Q: The target is an ArsR/SmtB family transcription factor: MIENHIFKALADPTRRTIFEKLATAPRMNASTLRTGMEISQPAMSQHLAVLRQAKLIREDRQGRFVYYEVDPEGFGVIAQWVTKYRTYWPERIDALKATLKDMDQ

The starting nanobody, numbered sequentially along its chain, is: QVQLVESGGRLVQTGGSLRLSCAASGDSFYALSMGWFRQAPGKEREFVAAIGLFEGYTYYADSVAGRFTISRDNAKNTVALQMNSLKPEDTAIYYCAARRLSPGRTIEYYWGQGTQVTVSS

Folding the sequences together gives this model.
Amino acid sequence: MIENHIFKALADPTRRTIFEKLATAPRMNASTLRTGMEISQPAMSQHLAVLRQAKLIREDRQGRFVYYEVDPEGFGVIAQWVTKYRTYWPERIDALKATLKDMDQ
Amino acid sequence: QVQLVESGGRLVQTGGSLRLSCAASGDSFYALSMGWFRQAPGKEREFVAAIGLFEGYTYYADSVAGRFTISRDNAKNTVALQMNSLKPEDTAIYYCAARRLSPGRTIEYYWGQGTQVTVSS
Repeated sequence: MIENHIFKALADPTRRTIFEKLATAPRMNASTLRTGMEISQPAMSQHLAVLRQAKLIREDRQGRFVYYEVDPEGFGVIAQWVTKYRTYWPERIDALKATLKDMDQ
Repeated sequence: QVQLVESGGRLVQTGGSLRLSCAASGDSFYALSMGWFRQAPGKEREFVAAIGLFEGYTYYADSVAGRFTISRDNAKNTVALQMNSLKPEDTAIYYCAARRLSPGRTIEYYWGQGTQVTVSS
């Protein structure tokens, strides 16, 4: 399931940093992404491959340069997952609290 | 609906400082980041600075790096741009922007109305 790949990809702190860089800045190439990170170029390539396979990032080719950007498909899965909790929260929090109180007795 | 409201634009002298603020309002707001773009007369809108809404990563255009600082107030969905050592070249309309997922499953910018910053000699 695509959710499993996404959560596994984002379990790694380095990949979360890469993802937020691409979410915050204009598109970046791999060298610019590595700036300020203490990882090798091969390690960066492996992280990018994992993020691409999870459809969290995608390539955007401009002439000779390969740029990366956030992929709406993977982010859309995260957003839908969070939306289920937010829509649920006011009523479900009250129900969860009541359930937990009963179990703690 | 998400609304972005900028404030703080005014006239300031070269070498001066100015603080812009942007407040986001709306119910379900799934933004990846917030930031600032600017547009000078006769020029294309250009990126200035952005900050991530989870880890707080900041990113700056080369032209403002070291002079501008972007920050956020995580309790109020507010982003600020502190602008120091202002130059006439910084004169522009400054737009607050949010990068978010649209209903069409694309990641797009939402824009504020803009606030004018003028740096005089």

A: Every structure and outcome here is a computed prediction, with no laboratory measurement behind it.

Q: If the binder takes S28P, in CDR1, does binding suffer?

A: No, predicted binding improves. The starting design has no reliable placement on the target, while this variant has one. P28 makes no lasting contact, so any effect is presumably indirect, perhaps through loop shape. This becomes the parent, the best design so far and the base for the next swap.

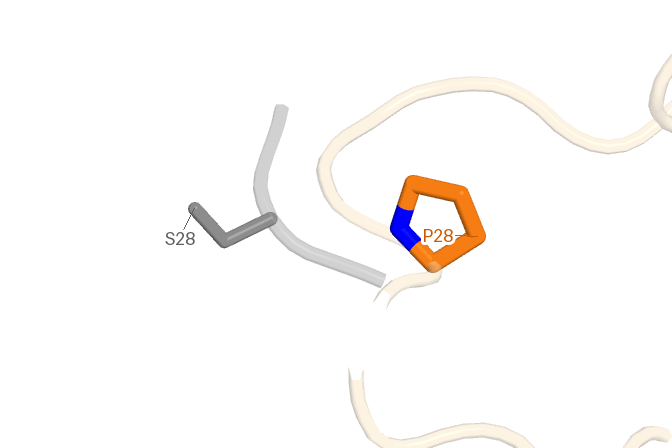
S28P is shown with the old binder laid onto the new pose, the old side chain gray and the new orange; target residues, blue in close-ups, are too distant to appear. Dashes in these pictures mark polar contacts in a single prediction; the text counts only contacts that most of the models share.

Q: Does I51L, in CDR2, weaken or strengthen the association?

A: It weakens it sharply in the prediction. I51 only grazes the target's T24, yet with leucine the binder has no dependable pose. That small contact doesn't explain the loss; isoleucine's branching near the backbone may support the loop. I51 stays.

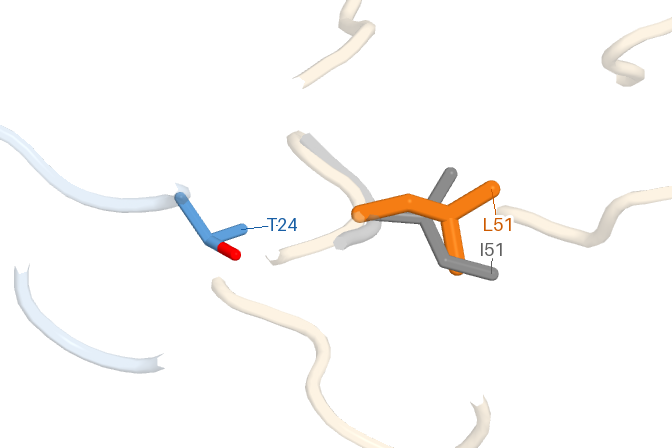
I51L is shown beside target T24, with the variant laid onto the parent's pose.

Q: Is F54L, also in CDR2, positive, negative or null for affinity?

A: Negative, by the prediction. F54 makes a backbone hydrogen bond to target E20, and with leucine the docking becomes uncertain. Leucine offers the same backbone groups, so the aromatic ring may help position them. The parent keeps F54.

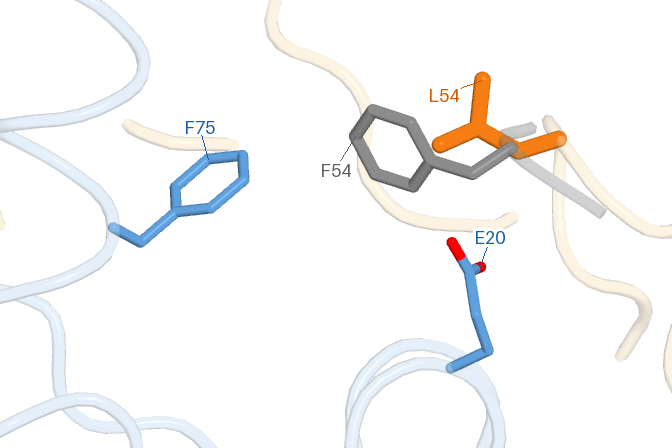
F54L is shown with target E20 and F75.

Q: Which way does affinity move with F29M, in CDR1?

A: It is predicted to stay about level. F29 rests against target R86, and the flexible methionine reaches V82 and T83 as well. Meanwhile, binder E55 loses its salt bridge to target R16. These changes may offset each other or simply matter little, and the swap isn't kept.

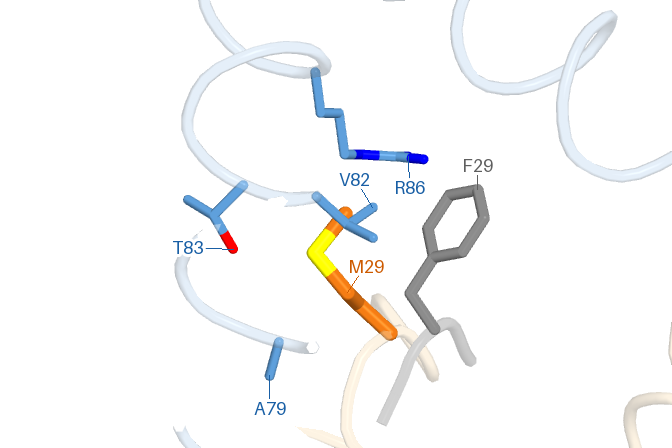
F29M is shown with target A79, V82, T83 and R86.

Q: True or false: relative to the parent, Y30T in CDR1 favors binding.

A: False; it strongly disfavors modelled binding. Y30 lies against target A79 and hydrogen-bonds to T83, whereas the variant finds no convincing placement. Threonine also has a hydroxyl, but is probably too short to reach the same partner. Y30 stays.

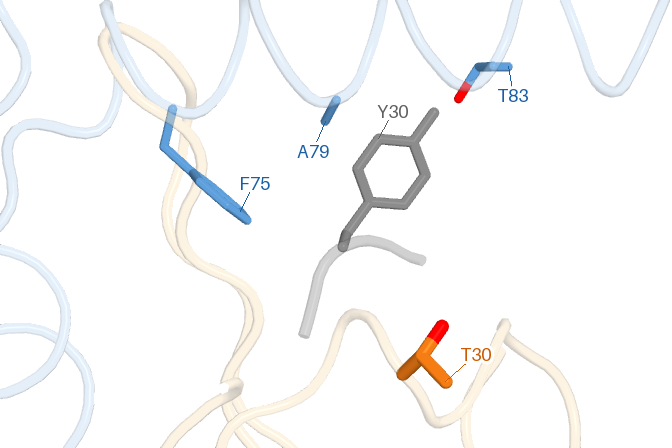
Y30T is shown with target F75, A79 and T83, the variant laid onto the parent's pose.

Q: Would binding suffer with E55L, in CDR2?

A: No, it is expected to improve. E55 forms a salt bridge with target R16, but also presses against the target's negatively charged E20. Leucine packs against both and keeps the backbone hydrogen bond to E20. Relief from charge repulsion, along with that packing, plausibly outweighs the lost bridge. E55L joins the parent.

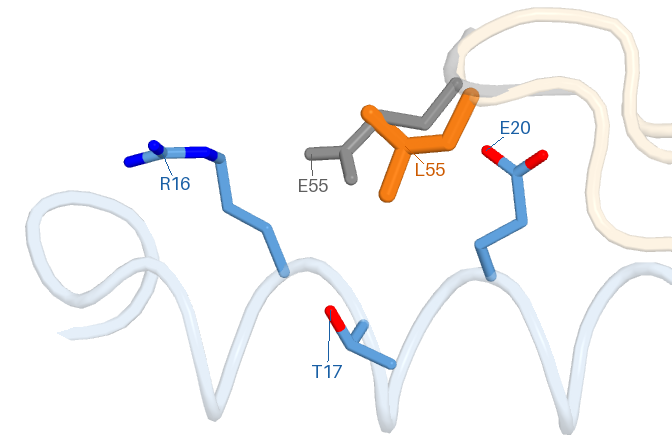
E55L is shown with target R16, T17 and E20.

Q: Does L55P weaken or strengthen the association?

A: It greatly weakens the predicted association. Where leucine contacts target R16 and E20, proline leaves no trustworthy pose. Proline lacks a backbone NH and restricts the chain's angles, so it probably disrupts the hydrogen bonding to E20. L55 stays.

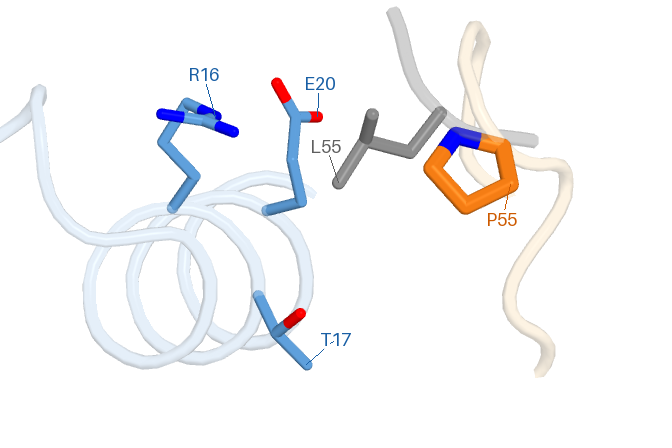
L55P is shown with target R16, T17 and E20.

Q: How does L55I rate for affinity: positive, negative or null?

A: Most likely null, as computed. Isoleucine keeps the packing and backbone hydrogen bond with target E20, and leans on T17 in place of R16. Either branched, uncharged side chain seems to suit this spot. The parent retains leucine.

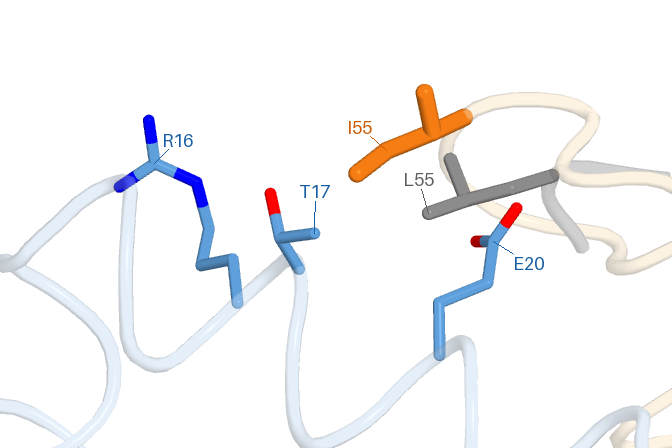
L55I is shown with target R16, T17 and E20.

Q: In which direction does R99T, in CDR3, take affinity?

A: Steeply downward, in the prediction. R99 hydrogen-bonds to the backbone of target L22, A23 and A25, where a helix ends, and the threonine variant can't be placed reliably. A helix's C-terminal end exposes carbonyl oxygens that suit arginine's long, positive, hydrogen-donating side chain. Threonine probably cannot span them, and R99 stays.

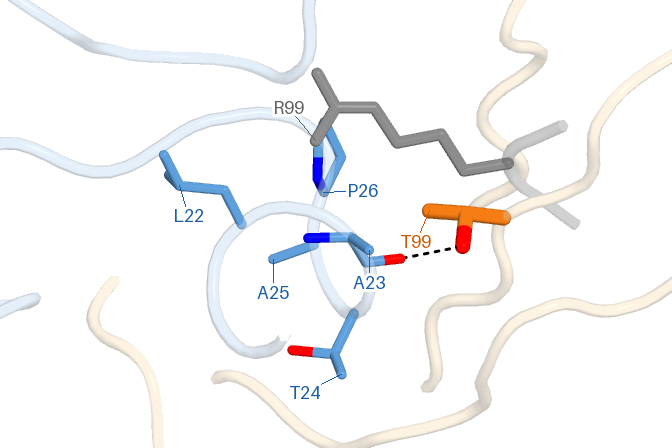
R99T is shown with target L22 through P26.

Q: True or false: Y59R, in CDR2, favors binding over the parent.

A: True, as modelled. Y59 lies on the target's loop residues A25, P26 and M28. Arginine instead packs against T24 and A25 and hydrogen-bonds to the T24 backbone, which may suit this helix end better.

Other contacts shift too, so that bond may not be the whole cause. Binder L32 gains packing against target V70, and binder L53 a backbone hydrogen bond to target E20. Binder F47 leaves target P26, while binder G52 and Y57 lose backbone hydrogen bonds to target T24 and E20, respectively. Y59R is carried forward.

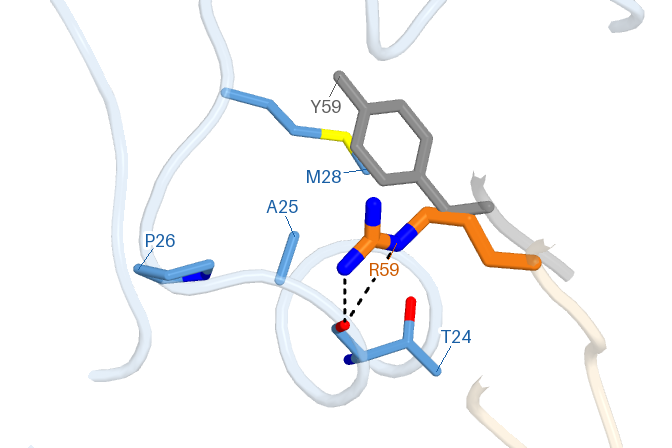
Y59R is shown with target T24, A25, P26 and M28.

Q: If P28L is made in CDR1, does binding suffer?

A: No, computed binding improves. Neither residue touches the target consistently. Binder D27 even loses a salt bridge to target R86, and binder L53 its backbone hydrogen bond to target E20, so the contacts don't account for the gain. P28L enters the parent.

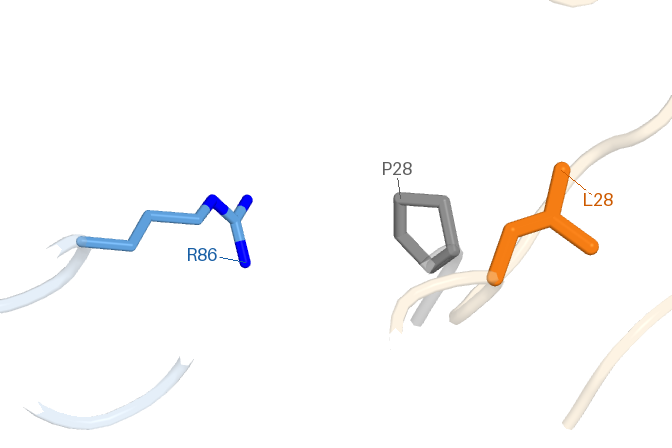
P28L is shown with target R86.

Q: Is the association weaker or stronger with R59K?

A: Much weaker, by the prediction. In this parent, R59 hydrogen-bonds to both the backbone and side chain of target T24, and packs against T24 and A25. Lysine only brushes them. Binder L32 and A50 also lose their packing against target F19 and T24, respectively, though binder R99 gains a hydrogen bond to the target's P26 backbone. Since the charge is unchanged, arginine's flat group of hydrogen donors is probably what matters. R59 stays.

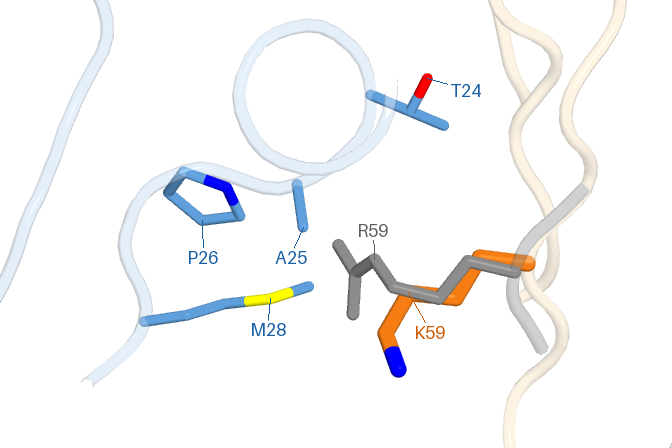
R59K is shown with target T24, A25, P26 and M28.

Q: Would you rate R105N, in CDR3, positive, negative or null?

A: Probably null for predicted affinity. Arginine and asparagine both just skim target P72, so there seems little to gain or lose. The parent is unchanged.

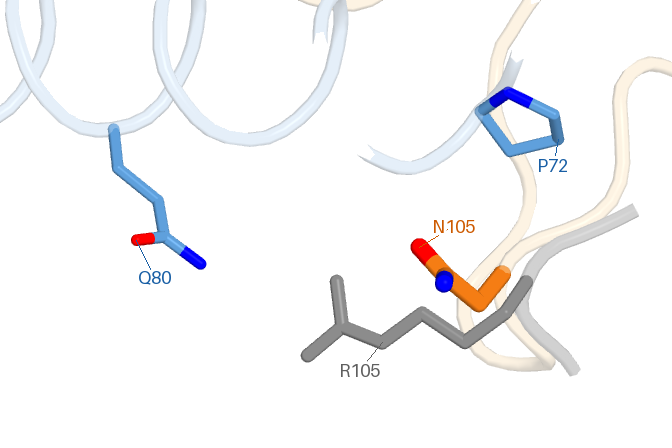
R105N is shown with target P72 and Q80.

Q: Where does affinity go with R100K, also in CDR3?

A: Essentially nowhere, as modelled. Neither side chain holds a contact with the target, which may be why lysine can stand in for arginine here. The swap isn't adopted.

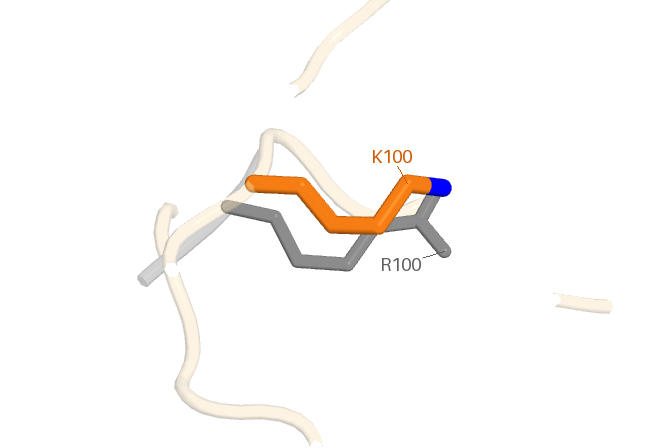
R100K is shown with no target residue near enough to draw.

Q: True or false: F29I, in CDR1, favors binding relative to the parent.

A: False; predicted binding is about the same. Isoleucine adds target A79 and V82 to phenylalanine's contact with R86, and binder D27 regains its salt bridge to that arginine. As with methionine, touching more of this helix brings no clear benefit. F29 stays.

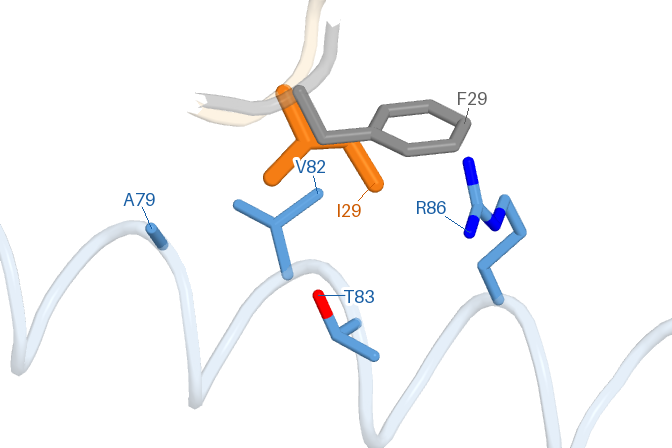
F29I is shown with target A79, V82, T83 and R86.

Q: If Y30T is made on the present parent, does binding suffer?

A: No, it is predicted to hold roughly steady. Y30 packs against target A79, while threonine lightly touches F75 and A79. In the earlier parent, where this swap is very costly, tyrosine also hydrogen-bonds to target T83. That bond is absent here, so there may be less to lose, or the intervening swaps may anchor the binder better. The parent keeps Y30.

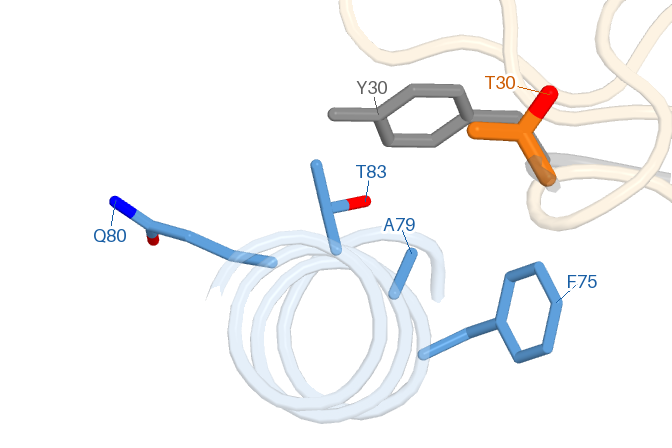
Y30T is shown with target F75, A79, Q80 and T83.

Q: Which design comes out best overall?

A: The one carrying S28L/E55L/Y59R. Its predicted binding is far better than the start's, with moderate confidence in the interface. Its sequence is: QVQLVESGGRLVQTGGSLRLSCAASGDLFYALSMGWFRQAPGKEREFVAAIGLFLGYTRYADSVAGRFTISRDNAKNTVALQMNSLKPEDTAIYYCAARRLSPGRTIEYYWGQGTQVTVSS

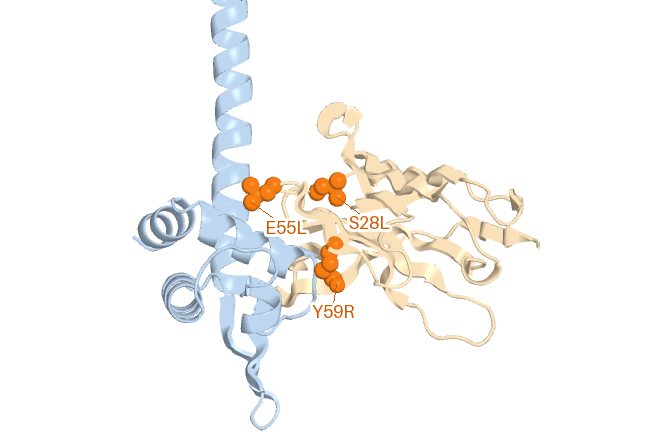
The whole final complex shows the target in pale blue and the binder in pale orange, with the S28L/E55L/Y59R side chains as orange spheres.

Q: What does this target want from a binder?

A: The predictions favor hydrogen donors around the helix end at target L22 to A25. Arginines at binder positions 59 and 99 supply them, with binder S33 and A50 packing against target T24. Target E20 takes backbone hydrogen bonds from binder residues 54 to 57, where phenylalanine is favored at 54 and leucine or isoleucine at 55. The binder's nonpolar L32, L101 and I107 together cover target F19, V70, P72 and F75, though no trial tests them.

Binder F29 and Y30 meet the helix bearing target A79 and R86. Position 29 accepts other hydrophobic side chains, while tyrosine is the safer choice at 30, its importance depending on the parent. Leucine at 28 and isoleucine at 51 are favored despite little or no contact.

In the binder, the predictions argue against glutamate or proline at 55, leucine at 51 or 54, threonine at 99, and lysine at 59, where positive charge alone appears insufficient.